User: The target is an ECF-subfamily sigma-24 subunit of RNA polymerase from Bacillales, and the binder is a nanobody. What is the site like?

Target: MGVCSFDKEAGTKRLETRYMLNTEEGVESLLKDVNKIRETAYTRGDMASIDLLVDLRHAIDKSGMTQKQRLAIELLYYKDLSVINVASIMNCDISTVSRHRKAGLKHITKIFTKWEYV

Starting nanobody: QLQLVETGGGLVKPGGSLRLSCVVSGFTISNSILAWVRQAPGKELEWVSTIIVDDGSTYYEDSVKGRFTISTDNAKNTLYLQMSSLKPEDTAVYYCARYAYSRPGQAYWGQGTQVTVSS

Co-folded model of the target and the binder:
């Protein structure tokens, strides 16, 4: 079966409690931590964290987000760029980046809610 | 010295195809965010497409998705835009742009290449 022998269900429950993924604030908190969680999860073999990161990527991919919303989420959180840099890349003002970000968070939250996280 | 030179524009009939090239010199594109931006006559600049070269992910404006393909050839230090199913509303000057991670709000632009889609 799996190569790791830790309690995946208990690890998943702690992550769901920490990030409250049925809220936009919780989804943003996860995205802000995504690179740190990835590094420590692979170092420690934390399969619950790895599975959560895979689910986050799936939620982004399967959501109804526009290409601009996807790009904004990718640049802001996975590439950890400032809103000023993202606005320059997207050839728009920073208020437009903020609107794309907020819409993207809403789409992701709907997917996690459908999947019955928390 | 960083330079970006666009080529491949021209006159094409609706439904036709063009491939734009942007040759970058003075910098290796492998750690770049590269984009195509266009400006139609009398209009503001419009973002068209972006490639994040280090992971290969690509993004497209809704009106061009499925018709345009952004790509790179790292060995030739070149960015491409393959355009197909061209429409009159695609008529514009197309610019390539490079964005550095280390300089907020900084973009380097080429001179642009004219694409005209007309019967």
């Amino acid at each position: 079966m799996g190569v790791c022998s830790f309690d995946k269900e208990a690890g998943t429950k702690r992550l769901e409690t920490r990030y409250m993924l049925n809220t936009e604030e919780g989804v943003e908190s996860l995205l802000k931590d995504v690179n740190k969680i990835r590094e420590t999860a692979y170092t420690r073999g934390d399969m619950a964290s790895i599975d959560l990161l895979v689910d986050l990527r799936h939620a982004i991919d399967k959501s109804g987000m526009t290409q601009k919303q996807r790009l904004a989420i990718e640049l802001l959180y996975y590439k950890d760029l400032s809103v000023i840099n993202v606005a320059s890349i997207m050839n728009c003002d920073i208020s437009t980046v903020s609107r794309h970000r907020k819409a993207g968070l809403k789409h992701i939250t709907k997917i996690f809610t459908k999947w019955e996280y928390v | 010295q960083l330079q970006l030179v666009e080529t491949g524009g021209g006159l094409v009939k609706p439904g036709g195809s063009l491939r734009l090239s942007c040759v970058v010199s003075g910098f290796t594109i492998s750690n770049s965010i590269l984009a195509w931006v266009r400006q139609a006559p009398g209009k503001e600049l419009e973002w068209v497409s972006t490639i994040i070269v280090d992971d290969g992910s690509t993004y497209y404006e809704d009106s061009v998705k499925g018709r345009f393909t952004i790509s790179t050839d790292n060995a030739k230090n070149t960015l491409y835009l393959q355009m197909s199913s061209l429409k009159p509303e695609d008529t514009a000057v197309y610019y390539c742009a490079r964005y550095a991670y280390s300089r907020p709000g900084q973009a380097y632009w080429g001179q642009g290449t004219q694409v005209t889609v007309s019967s």

Model: It is mostly helical, mixing hydrophobic target residues such as L71, L81, I89 and M90 with charged K68, R70, E74 and K79. Numbering is sequential along each chain, without an antibody scheme. All structures and binding effects here are model predictions, so experiments might show otherwise.

User: Does D55W+G105F show enhanced predicted affinity over the start?

Model: Yes, greatly enhanced, and it becomes the working design. In CDR2, W55 packs against target E74, Y78 and K79, replacing an aspartate that paired with K79 but sat near negative E74. In CDR3, position 105 trades a backbone hydrogen bond to target N85 for a ring lying across N85, S88 and I89. Either aromatic could help by burying more surface.

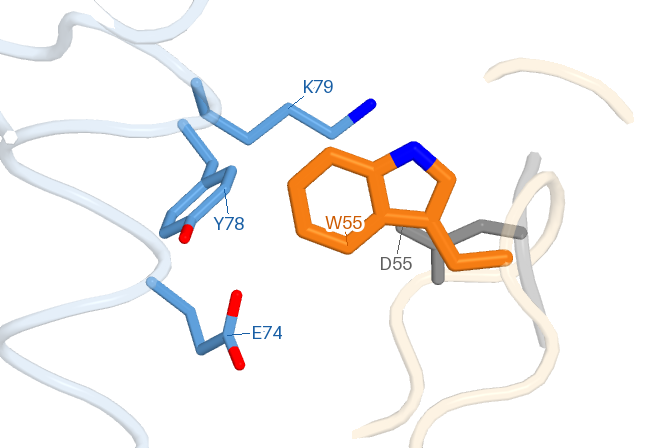
D55W beside target E74, Y78 and K79, with the old side chain gray, the new one orange and target residues blue. Throughout, dashed lines are the polar contacts of just the one model drawn; only those that persist from model to model count as bonds in the text.

User: Does T50Q+Y101R improve affinity?

Model: No, predicted affinity drops sharply. Binder T50 touched target L71, and Y101 hydrogen-bonded to target K79; the variant cannot be placed reliably. Arginine may repel that lysine, though either change could be responsible.

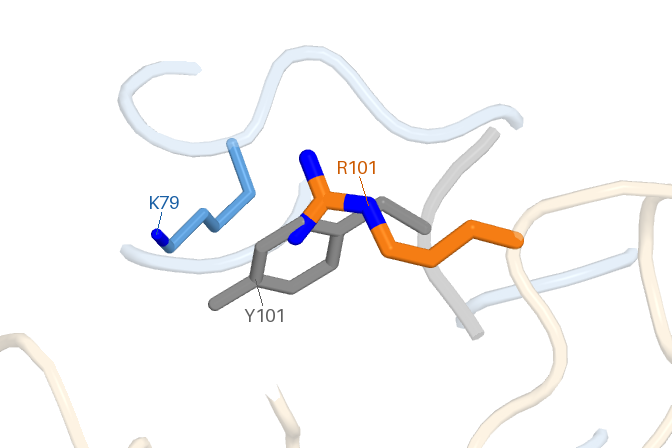
Y101R near target K79, overlaid on the earlier pose.

User: Classify binding after I52D+W55D as increased, decreased or unchanged.

Model: Greatly decreased, in the prediction. The W55 ring goes, I52 no longer offers its light contact with target E74, L75 and K79, and no dependable pose emerges. Two more carboxylates beside binder D54 may concentrate too much negative charge near target E74.

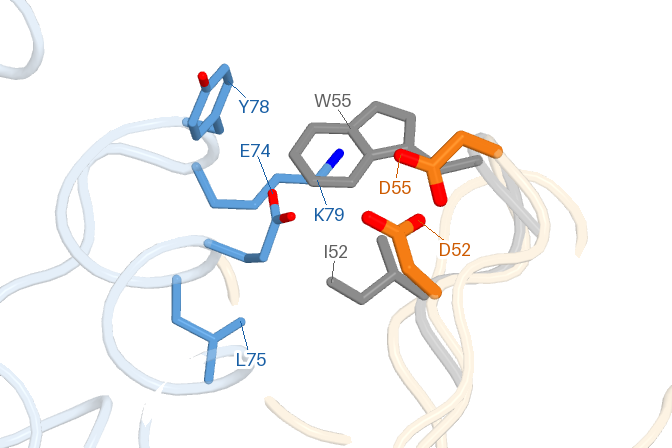
I52D+W55D on the earlier pose, with target E74, L75, Y78 and K79.

User: By your best estimate, does F105P strengthen, weaken or preserve binding?

Model: It weakens it greatly, by this prediction. Proline still touches target N85 but loses S88 and I89, suggesting that the phenyl ring's reach along this helix matters.

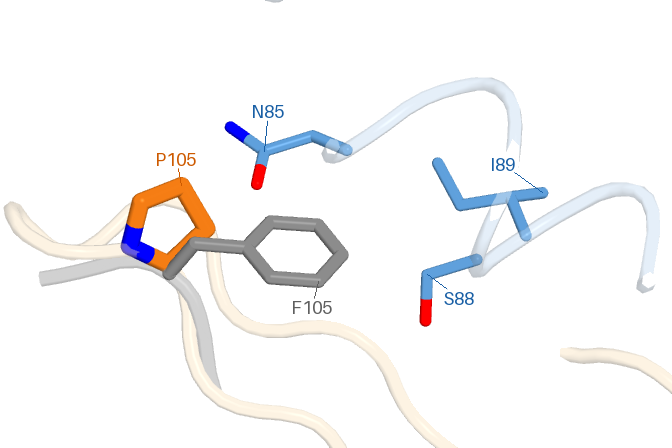
F105P with target N85, S88 and I89.

User: True or false: I33M+Y59L binds less tightly than the working design.

Model: True, it is predicted to bind far less tightly. I33 in CDR1 rested on target I89, while Y59 in CDR2 spanned target R70, L71 and E74. Both replacements are hydrophobic, yet the pose becomes uncertain, so shape probably matters at one or both positions.

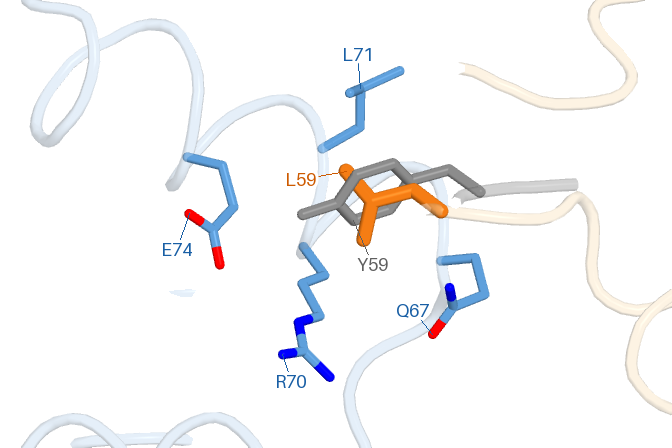
Y59L with target Q67, R70, L71 and E74.

User: Does Y59D+Y99G show enhanced affinity?

Model: No, computed affinity is much diminished. The binder loses two rings, one over target R70, L71 and E74 and one on target I89, and finds no clear placement. Aspartate may repel E74, and glycine may loosen CDR3.

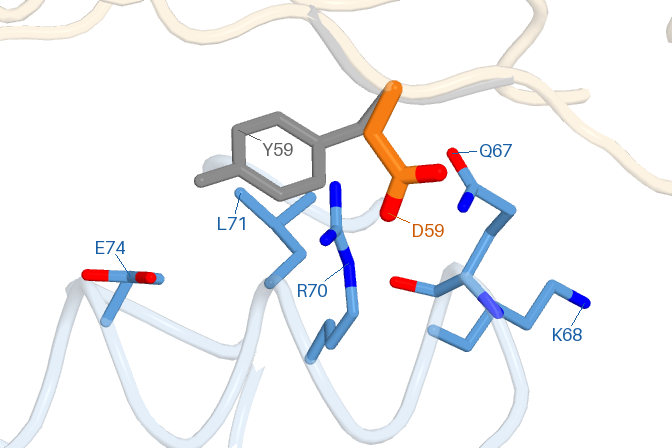
Y59D on the earlier pose, with target Q67, K68, R70, L71 and E74.

User: Does Y99L alone improve affinity?

Model: No, predicted affinity drops steeply. The tyrosine lay against target I89, and with leucine the complex is no longer modelled confidently. A branched aliphatic side chain apparently cannot stand in for the flat ring.

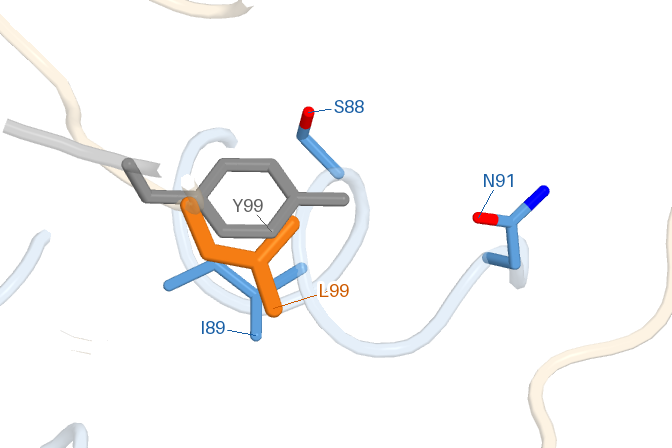
Y99L on the earlier pose, with target S88, I89 and N91.

User: How would you classify the effect of W55S+F105P?

Model: Predicted binding is decreased. Serine keeps none of tryptophan's steady contacts, proline reaches only target N85, and binder Y101 loses its hydrogen bond to target K79. The contacts do not explain why the drop is smaller than with F105P alone.

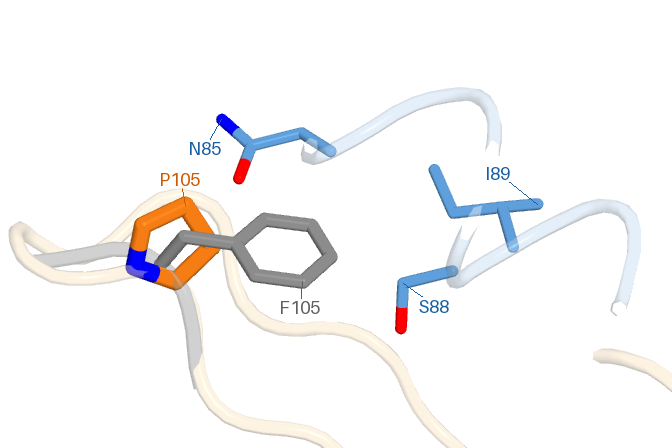
F105P in this variant, beside target N85, S88 and I89.

User: What is your estimate for Y59K+S102R?

Model: It is expected to weaken binding greatly. Binder S102 had no lasting contact, whereas Y59 covered target R70, L71 and E74. The new pose is unreliable, but lysine plausibly packs less well and brings positive charge near R70.

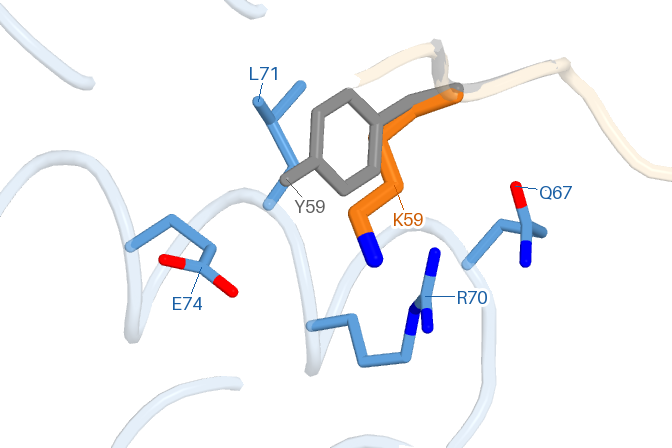
Y59K on the earlier pose, with target Q67, R70, L71 and E74.

User: True or false: F105N binds less tightly than the working design.

Model: True, far less tightly in the model. Like proline, asparagine keeps target N85 but gives up S88 and I89, again pointing to a need for hydrophobic bulk.

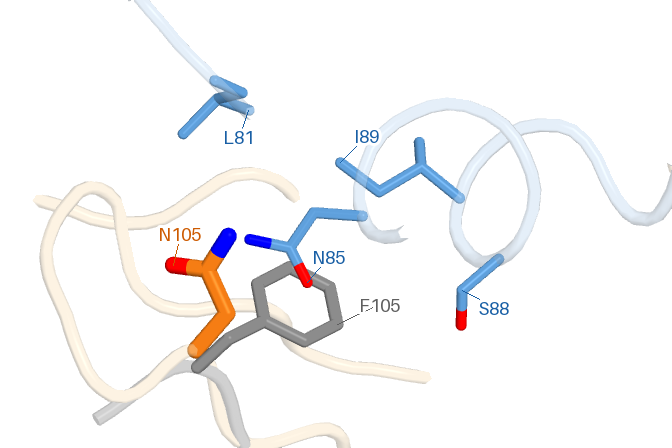
F105N with target L81, N85, S88 and I89.

User: Is affinity enhanced by Y99Q+S102I?

Model: No, predicted affinity is greatly diminished, with no trustworthy pose. Binder Y99 touched target I89 while S102 had no steady partner, so the missing ring is the likelier cause, though isoleucine may contribute.

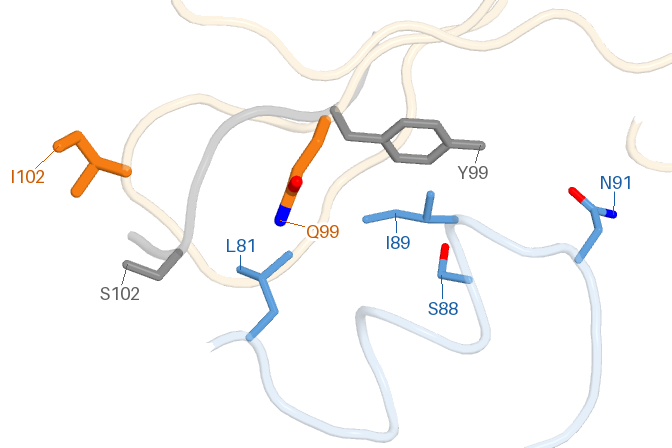
Y99Q+S102I on the earlier pose, with target L81, S88, I89 and N91.

User: Does W55D+F105A improve affinity?

Model: No, modelled affinity drops a long way. At target K79, the binder regains the D55 salt bridge and I52 packing but loses the Y101 hydrogen bond. A105 bonds to target N85 through the backbone, yet seems too short to cover S88 and I89.

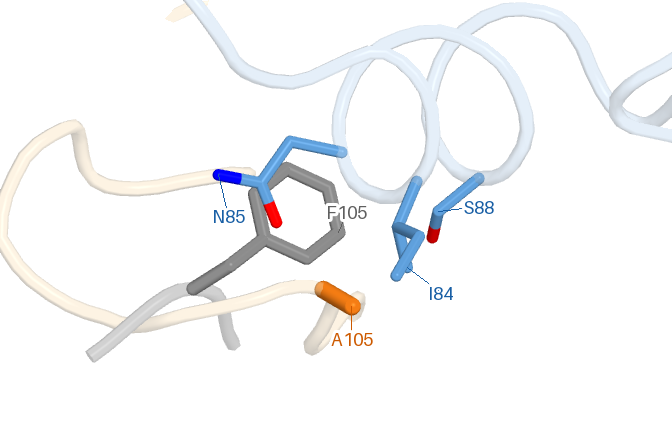
F105A with target I84, N85 and S88, the old binder overlaid on the new pose.

User: Classify the effect of I52F+F105P.

Model: Computed binding is greatly decreased, and the placement is uncertain. Binder I52 only grazed target E74, L75 and K79, and phenylalanine might crowd them. However, F105P is damaging alone, so I52F cannot be judged separately.

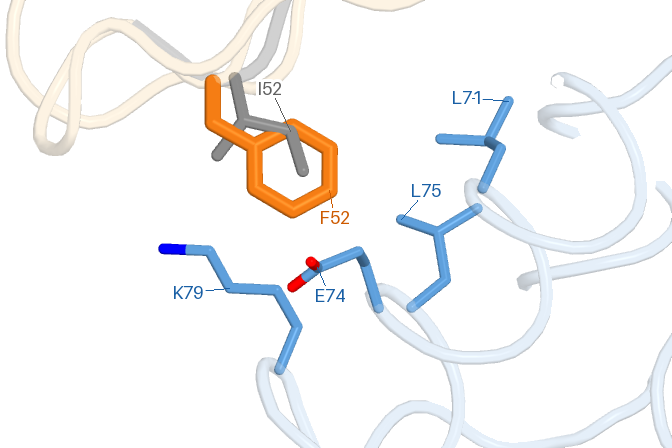
I52F with target L71, E74, L75 and K79.

User: Does A100D strengthen, weaken or preserve binding?

Model: It strengthens it, by this prediction, and joins the working design. Neither alanine nor aspartate at this CDR3 position holds a target contact. An effect on loop shape or overall charge is possible, but the contacts offer no explanation.

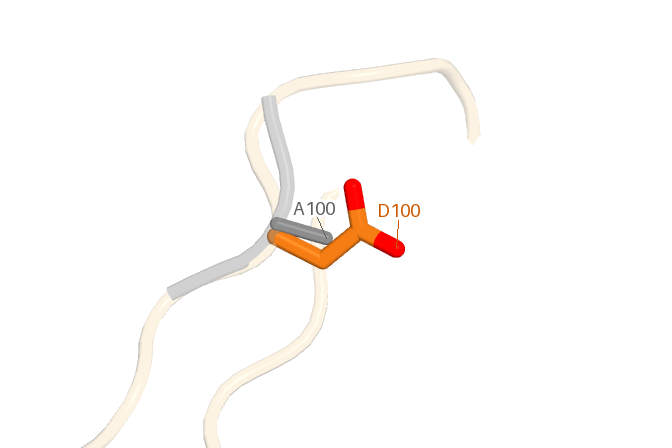
A100D, with no target residue close enough to draw.

User: True or false: W55D+Y99F binds less tightly than the working design.

Model: False; predicted binding is roughly equal, so neither change is kept. D55 swaps packing on target Y78 and K79 for a salt bridge to K79. F99 loses the hydrogen bond that Y99 currently makes to the backbone of target S88, but still lies against S88 and I89. The ring seems to matter more than its hydroxyl, unless the two changes offset each other.

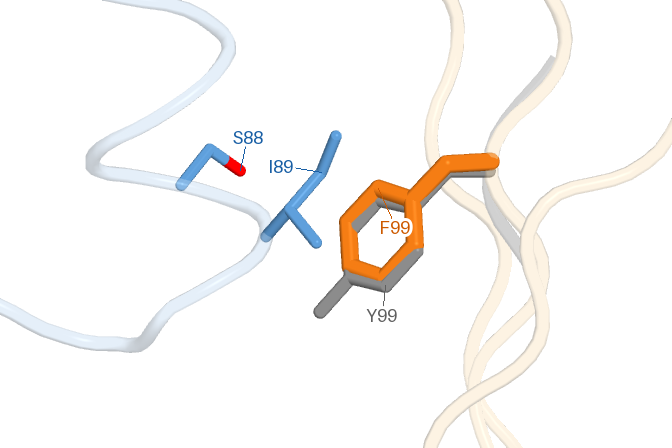
Y99F with target S88 and I89.

User: Does T50Y+Y59H show enhanced affinity?

Model: No, expected affinity is much diminished, without a convincing pose. Both original residues touched target L71. Tyrosine may be too bulky at 50, while histidine offers less hydrophobic surface at 59.

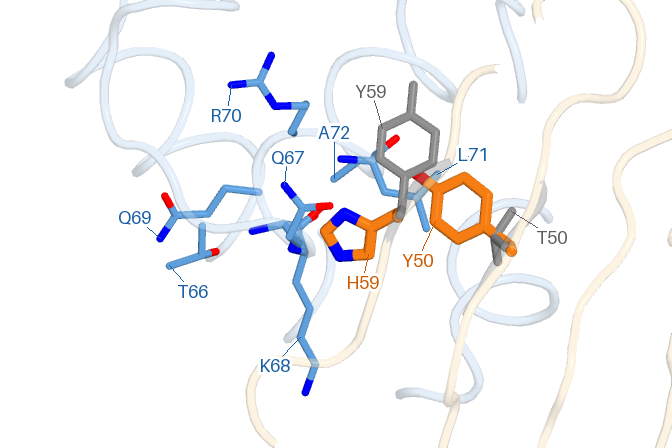
T50Y+Y59H on the earlier pose, with target residues T66 through A72.

User: Does I33V+D54N improve affinity?

Model: No, predicted affinity drops sharply. V33 still meets target I89, but neutral N54 merely brushes target K79, and binder Y99 loses its hydrogen bond to target S88. The broken salt bridge from D54 to K79 is a plausible cause, although valine may share the blame.

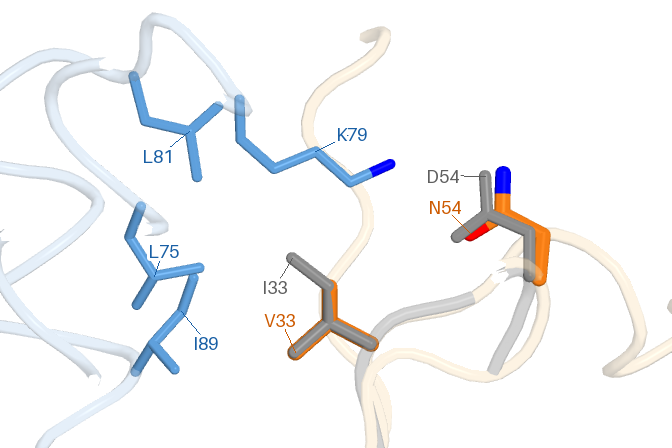
I33V+D54N with target L75, K79, L81 and I89.

User: Classify the effect of W55D+P104N.

Model: Predicted binding is increased, and both changes enter the working design. Position 55 leaves target Y78 and again forms a salt bridge with K79, despite nearby E74. Binder I52 now packs against that lysine, while Y101 loses its hydrogen bond to it. Position 104 has no steady contact before or after. Removing proline may relax CDR3, but neither change is tested alone.

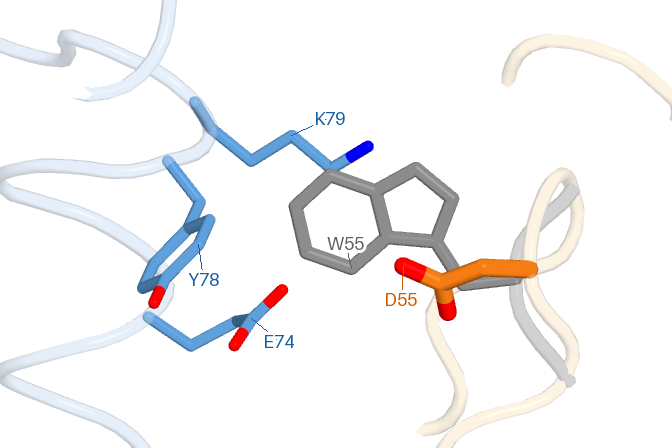
W55D with target E74, Y78 and K79.

User: What is your estimate for Y101Q+F105L?

Model: It weakens binding, by this prediction. Y101 rested on target K79 and L81, whereas glutamine hardly reaches K79. L105 keeps target N85 and I89 but loses S88. Both changes reduce packing, and either could account for the decline.

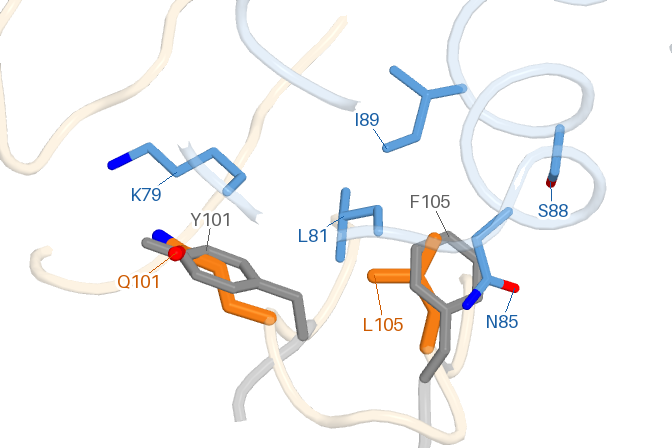
Y101Q+F105L with target K79, L81, N85, S88 and I89.

User: Which design ranks best overall?

Model: The one carrying A100D+P104N+G105F relative to the start, which it far exceeds in predicted binding. Its sequence is: QLQLVETGGGLVKPGGSLRLSCVVSGFTISNSILAWVRQAPGKELEWVSTIIVDDGSTYYEDSVKGRFTISTDNAKNTLYLQMSSLKPEDTAVYYCARYDYSRNFQAYWGQGTQVTVSS

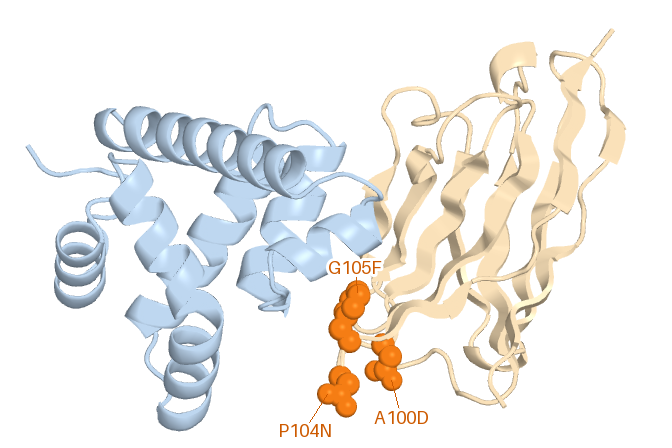
The final complex, with the target pale blue, the binder pale orange and side chains that differ from the start as orange spheres.

User: What does this target want from a binder?

Model: The predictions favor aromatic rings at binder 99 and 105, against the target helix bearing N85, S88 and I89; single changes support both. Paired changes suggest keeping Y59 and a small T50 over target L71, I33 on target I89, and acidic D54 with I52 and Y101 around target K79. Position 55 accommodates tryptophan or aspartate, and the best design includes D100 and N104 without steady contacts from either.

The framework also contributes, though these positions are never varied: W47 lies against target K68, L71 and M90, E61 pairs with target K68, and L45 and Y60 make backbone hydrogen bonds to target N91 and Q67, respectively.

The predictions disfavor small or polar replacements for F105 and nonaromatic ones for Y99. Less certainly, they argue against charged residues at 52, 59 or 101, extra bulk at 50, and neutralizing D54.